# Substitutions in a nanobody directed at a MarR-type domain

The target is an HTH marR-type domain-containing protein from an unclassified Aeromicrobium, and the sequence used may represent one domain of it. The site spans helix, strand and loop, combining several acidic side chains with arginines and a small nonpolar patch.

Target sequence: MEPLGLLPREGAALLVLRSHGELTQARLGHHLGVDANTLVMILKKLESRGLVERRRDPVDRRRHLVGITVEGDDLRSQVDAAVEQVEARLLRRLDEDEMVTLRELLFLVDDVVGRHRRLAEDP

Starting nanobody (VHH) sequence: DVQLVESGGGLVQAGGSLRVSCAASGRTSSNYIMGWFRQAPGKEREFVAAIYWPSGSTYYADSVKGRFTISRDSAKNTVYLQMNSLKPEDTAVYYCAATKRRIVSVRFRPEEYDYWGQGTQVTVSS

Folding the sequences together gives this model.
Amino acid sequence: MEPLGLLPREGAALLVLRSHGELTQARLGHHLGVDANTLVMILKKLESRGLVERRRDPVDRRRHLVGITVEGDDLRSQVDAAVEQVEARLLRRLDEDEMVTLRELLFLVDDVVGRHRRLAEDP
Amino acid sequence: DVQLVESGGGLVQAGGSLRVSCAASGRTSSNYIMGWFRQAPGKEREFVAAIYWPSGSTYYADSVKGRFTISRDSAKNTVYLQMNSLKPEDTAVYYCAATKRRIVSVRFRPEEYDYWGQGTQVTVSS
Repeated sequence: MEPLGLLPREGAALLVLRSHGELTQARLGHHLGVDANTLVMILKKLESRGLVERRRDPVDRRRHLVGITVEGDDLRSQVDAAVEQVEARLLRRLDEDEMVTLRELLFLVDDVVGRHRRLAEDP
Repeated sequence: DVQLVESGGGLVQAGGSLRVSCAASGRTSSNYIMGWFRQAPGKEREFVAAIYWPSGSTYYADSVKGRFTISRDSAKNTVYLQMNSLKPEDTAVYYCAATKRRIVSVRFRPEEYDYWGQGTQVTVSS
């Protein structure tokens, strides 16, 4: 699998855009937790591959909206399928005790992440 | 510079099936998304289904998923909407639309479509 040729934050950008539709660059940067310069580099790569598209906001032409293209959505789905495949392989290699332990650890991680979501503005 | 012509509308009994067609002509090579919208009396035009021309990827409104199928015939530049298990609330004028935008989220927004057909009436009697 592989290489779909995306760094983690590039793939996260596609996920955020799939979930929210179109966003301004500022709001996308906020969701990703990156500064403006980093975001420009991410978008430049994604746009050059036809995975996102920018347009001027029809309501306020001084700003741009970013959206995921059909090609970007298809690629994100391929990433999701590959991750599921890797997860399935990992779970097959665990015995019953290891699976119980993993589930307990994931529960603890989910609880901590859930508290952070409630305290932070993160959809 | 793109013309869209719908056909195949009509009257059908609840539970029945109907197929509507949309033939595109003119400069169609830049239309990335073609779709169907519908408008019932007194309501706003709503998204029904769309197809992304390059890959054939399809999208459906939740209210029609599992009952309606959008498809294409690239040789004829034609899009079809097969409507099965029809209900009285499916009664509407069905419009074909096309856009050169590639953004997935715009597929359900009528204001994002550049070209529209005149519509074909679908009436589902109880």

Residues are numbered sequentially along each chain, without an antibody numbering scheme. All structures and outcomes are computational predictions, untested by experiment. Each trial modifies the baseline, meaning the best design up to that point.

Initially, the binder's CDR3 forms backbone hydrogen bonds with target I68 and V70 and salt bridges with target E22, E53 and R55. From CDR2, Y52 rests against target V70 and E71.

## 1. R101S

R101S in CDR3 is predicted to improve binding greatly. The original arginine lies against target R55, bringing two positive charges together, whereas serine only grazes target E53. Binder I103 now reaches R55, although V104 loses contact with target D73. Relief of charge repulsion is the likely benefit, and R101S enters the baseline.

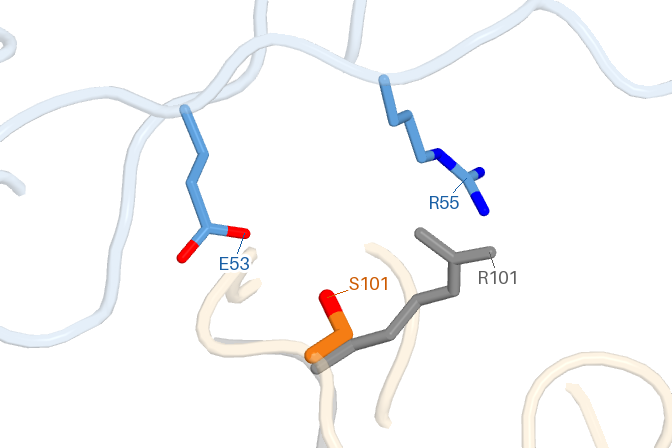
R101S beside target E53 and R55, with the old side chain in gray, the new one in orange and target residues in blue. These views use one predicted model apiece and draw its polar contacts as dashes; the text follows the consensus of the predictions, so the two can differ.

## 2. N31T and S55K

The design carrying N31T and S55K scores below the baseline. In CDR2, S55 scarcely reaches target V70 and D74, while the longer lysine lies against target E71 and forms a salt bridge with it. Position 31 in CDR1 has no stable target contact in either form. These contacts do not explain the decline, and the pair is discarded.

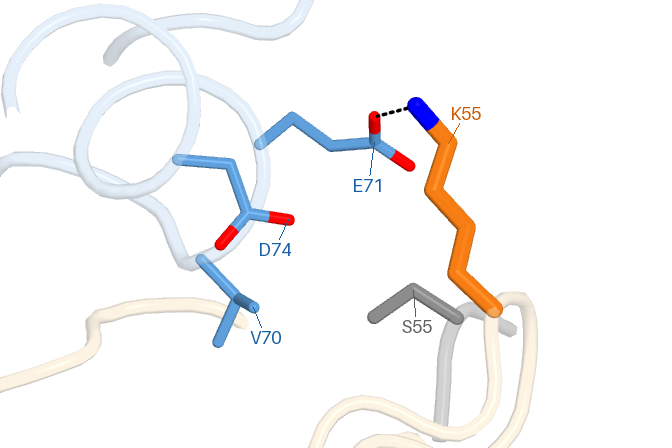
S55K with target V70, E71 and D74.

## 3. S55K and F108Y

Combining S55K with F108Y gives a poorer predicted binder. K55 again pairs with target E71, and neither aromatic residue at CDR3 position 108 engages the target steadily. The new salt bridge evidently does not guarantee a gain, and the baseline stands.

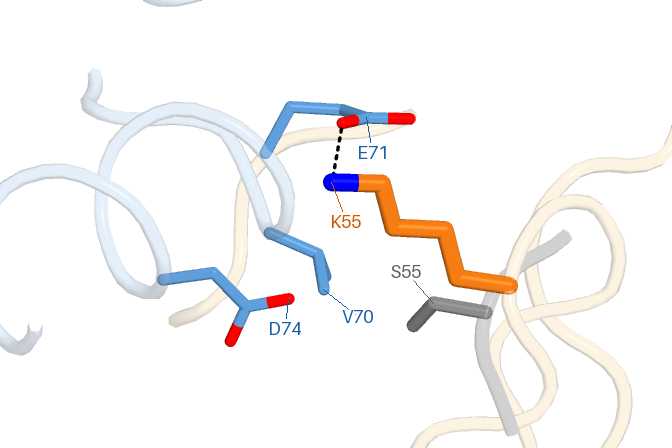
S55K near target V70, E71 and D74.

## 4. S55K and R107I

With S55K and R107I, computed binding goes up sharply. K55 makes the same bridge to target E71, and I107 brushes target V70, where the arginine had no lasting contact. Elsewhere, binder Y59 gains a hydrogen bond to target D73, and V104 settles against target R18 and I68.

The contrast with the preceding trials suggests that R107I matters, perhaps by helping CDR3 sit more closely, but neither substitution is tested alone. Both join R101S in the baseline.

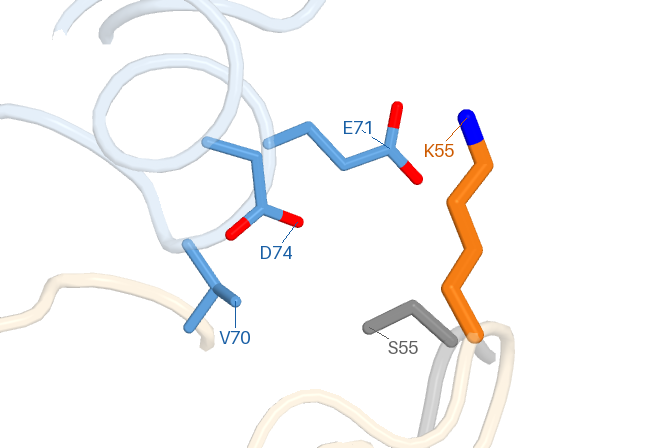
S55K alongside target V70, E71 and D74.

## 5. Y52E and I107T

Together, Y52E and I107T are predicted to impair binding severely. Y52 covers target V70 and E71 and hydrogen bonds to the latter, but glutamate retains only the V70 contact. T107 loses the light touch on V70. Binder K55 switches from target E71 to D74, S57 loses its hydrogen bond to D74, and R102 pairs with E71. A carboxylate plausibly suits this acidic helix poorly, although its effect cannot be separated from that of I107T. Neither is kept.

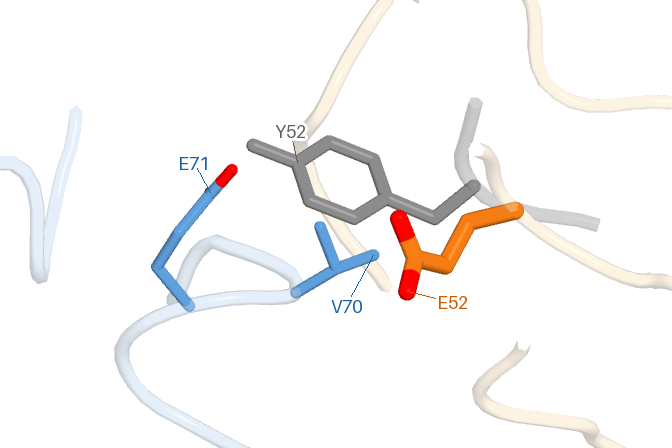
Y52E with target V70 and E71.

## 6. E112K

E112K scores below the baseline and is dropped. The substitution replaces a salt bridge to target R55 with a pair of neighbouring positive charges. Binder I103 also loses contact with R55, and R109 loses its bridge to target E22. As in trial 1, additional positive charge near R55 appears unfavorable.

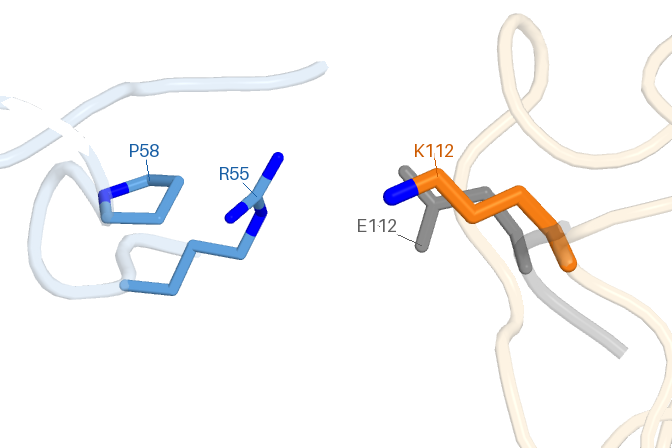
E112K with target R55 and P58.

## 7. K100R

K100R leaves computed binding essentially unchanged. Neither side chain at this CDR3 position makes a persistent target contact, and the charge is conserved, which is consistent with a neutral result. The baseline retains K100.

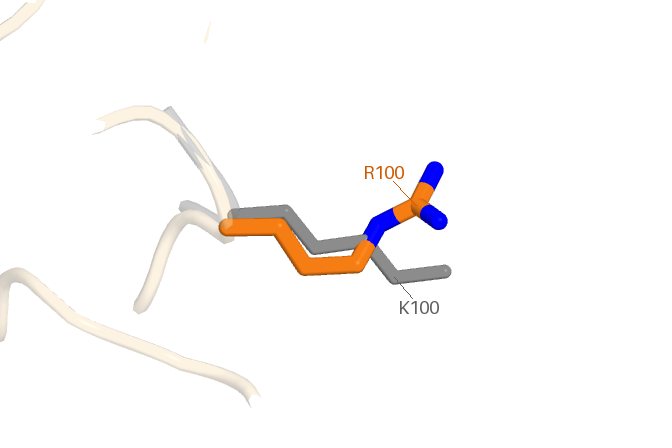
K100R, with no target residue close enough to be drawn.

## 8. Y52M and S57V

Y52M with S57V yields a much poorer predicted binder. Methionine still contacts target V70 and E71 but lacks the tyrosine's hydrogen bond. Valine exchanges the serine's hydrogen bond to target D74 for packing against V70 and D74. Binder R102 also replaces K55 as the salt-bridge partner of E71. The pair is rejected, and the result suggests that nonpolar contact does not compensate for lost hydroxyl bonds to these carboxylates.

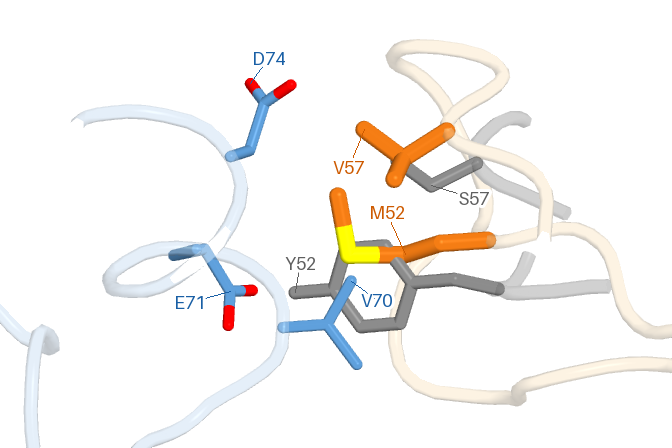
Y52M and S57V with target V70, E71 and D74.

## 9. Y52S and R109P

Computed binding goes down steeply with Y52S and R109P. The small serine touches target V70 but no longer E71, and binder K55, S57 and R102 rearrange as in trial 5. Proline removes a positive charge near target R55, but it also forfeits the salt bridge to target E22 and may constrain CDR3. Either substitution could be responsible, and neither is carried forward.

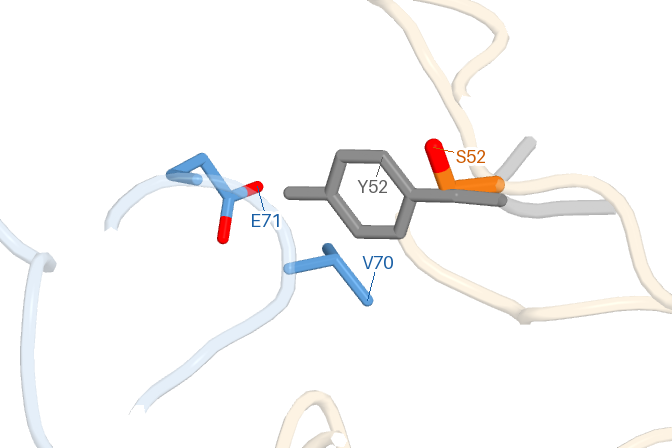
Y52S with target V70 and E71.

## 10. R102G

R102G scores far below the baseline. The arginine forms a salt bridge with target E53 and lies along target T69. Glycine loses both interactions, although its backbone keeps the hydrogen bond to target V70 and adds one to E53. Binder Y59 and V104 also lose their respective contacts with target D73 and R18. Lost side-chain contacts and greater loop flexibility may both contribute, and R102 stays.

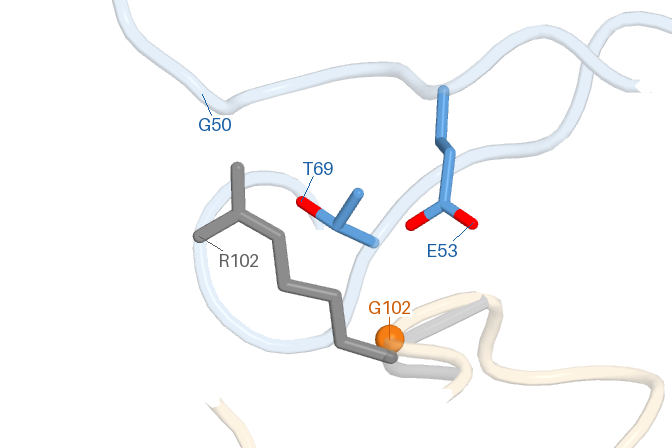
R102G with target G50, E53 and T69.

## 11. R102E

R102E is predicted to impair binding and is not adopted. Glutamate preserves the packing against target T69 and the backbone bond to target V70, but places negative charge beside target E53. The penalty is nevertheless smaller than for glycine, suggesting that a side chain here has value whatever its charge.

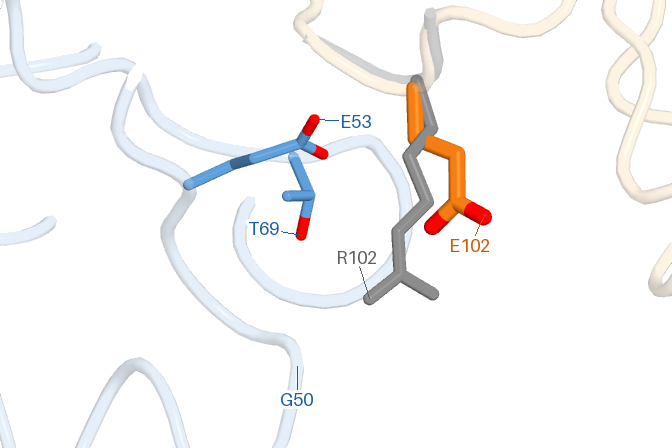
R102E with target G50, E53 and T69.

## 12. S105T and E112D

The combination of S105T and E112D is a far poorer predicted binder. T105, like the serine, only skims the target around E22, and the shorter D112 still bridges to target R55. Larger changes occur elsewhere: binder S101 and R102 gain hydrogen bonds to target E53, while K55 and S57 disengage from target E71 and D74. A shift in CDR3 may loosen CDR2, but the cause cannot be assigned to either substitution. Both are discarded.

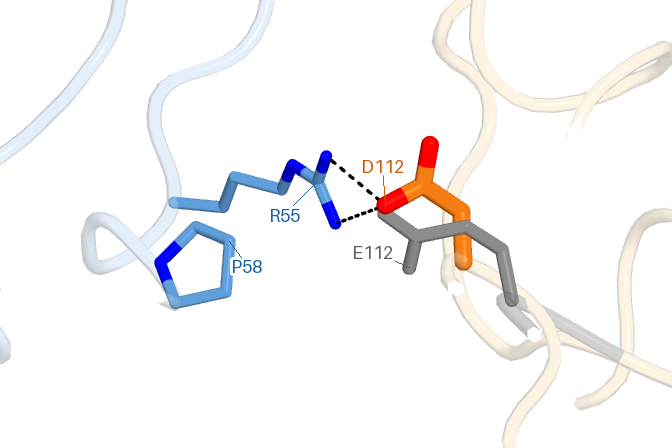
E112D with target R55 and P58.

## 13. R102L

With R102L, computed binding goes down. Leucine maintains the contact with target T69 and the backbone bond to target V70, but cannot form a salt bridge with target E53. Taken together, the variants at this position suggest that arginine contributes both packing and complementary charge, and it remains in the baseline.

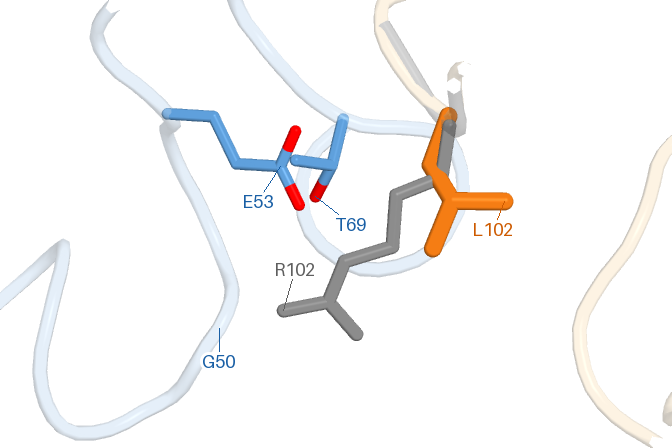
R102L with target G50, E53 and T69.

## 14. I103F

I103F is predicted to impair binding markedly. Isoleucine fits among target E22, E53, R55 and G67. Phenylalanine keeps these neighbours and adds target R54, while binder S105 moves against E22. However, binder K55 loses its packing and salt bridge with target E71. The bulkier ring may alter how the nanobody sits, at the expense of CDR2, and it is not retained.

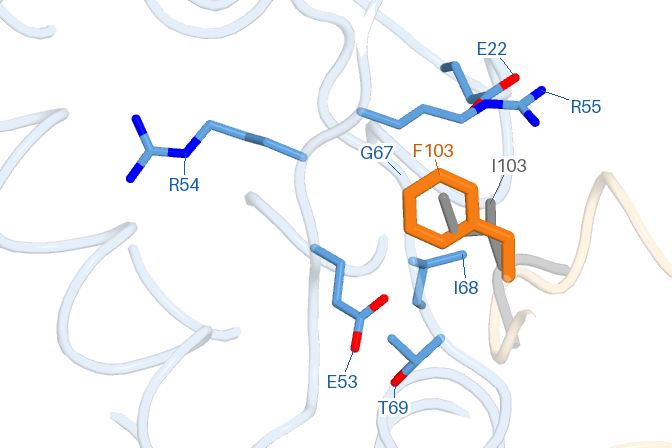
I103F among target residues including E22, E53, R54, R55 and G67.

## 15. V104Q and S105K

The design with V104Q and S105K scores far below the baseline. Glutamine keeps the backbone bond to target I68 and the contacts with V70 and D73, but loses the valine's packing against target R18 and I68. K105 lies against target G21, where serine only grazed E22. Binder S101 and R102 gain hydrogen bonds to target E53, while K55 loses its bridge to target E71 and Y59 its bond to target D73. Poorer nonpolar packing is a plausible cause, though the lysine may contribute. Neither substitution is kept.

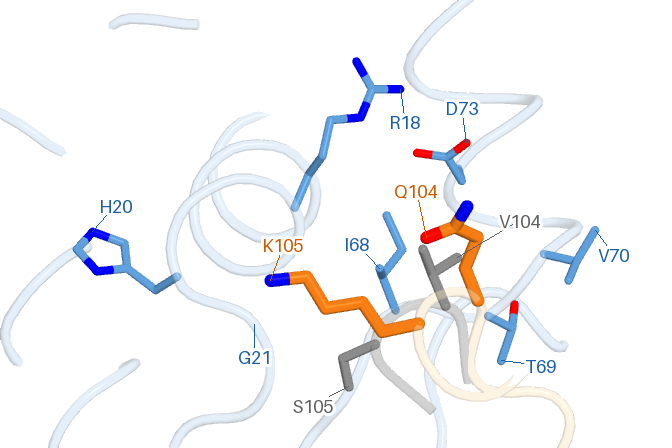
V104Q and S105K with target residues including R18, G21, I68, V70 and D73.

## The final design and the preferences of the site

The best design is that of trial 4, which carries R101S, S55K and R107I. It is a far better predicted binder than the starting nanobody, and its interface is modelled with confidence.

Final sequence: DVQLVESGGGLVQAGGSLRVSCAASGRTSSNYIMGWFRQAPGKEREFVAAIYWPKGSTYYADSVKGRFTISRDSAKNTVYLQMNSLKPEDTAVYYCAATKSRIVSVIFRPEEYDYWGQGTQVTVSS

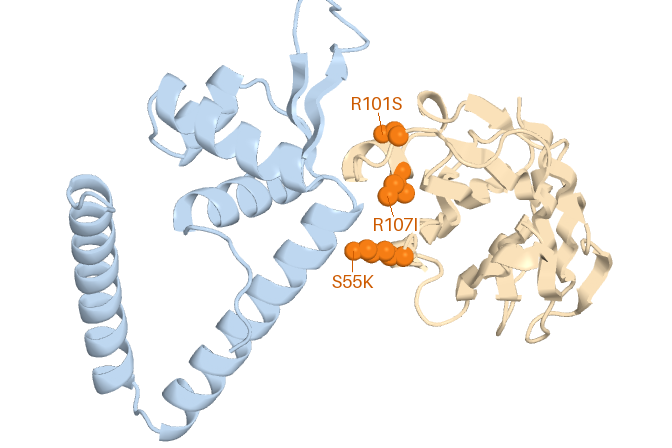
The final complex, with the target in pale blue, the binder in pale orange and the side chains that differ from the start as orange spheres.

The predictions favor a CDR3 whose backbone bonds to target I68 and V70. Its side chains should include a long, positive residue at 102 for target E53 and T69, and compact, branched nonpolar residues at 103 and 104. Binder R109 and E112 complement target E22 and R55. A small, neutral residue is preferred to arginine at 101, and isoleucine at 107 is favored in combination with K55.

In CDR2, the favored arrangement presents hydrogen-bond donors to the acidic target helix: Y52 and K55 to E71, S57 to D74 and Y59 to D73, with both tyrosine rings against target V70. Support for these assignments comes from modelled contacts and paired substitutions, so their individual weights are uncertain.

The predictions argue against added positive charge near target R55, loss of the arginine at 102, an aromatic ring at 103 and, less directly, replacement of Y52 or V104. They also disfavor new CDR3 contacts that come at the cost of the CDR2 contacts with the helix.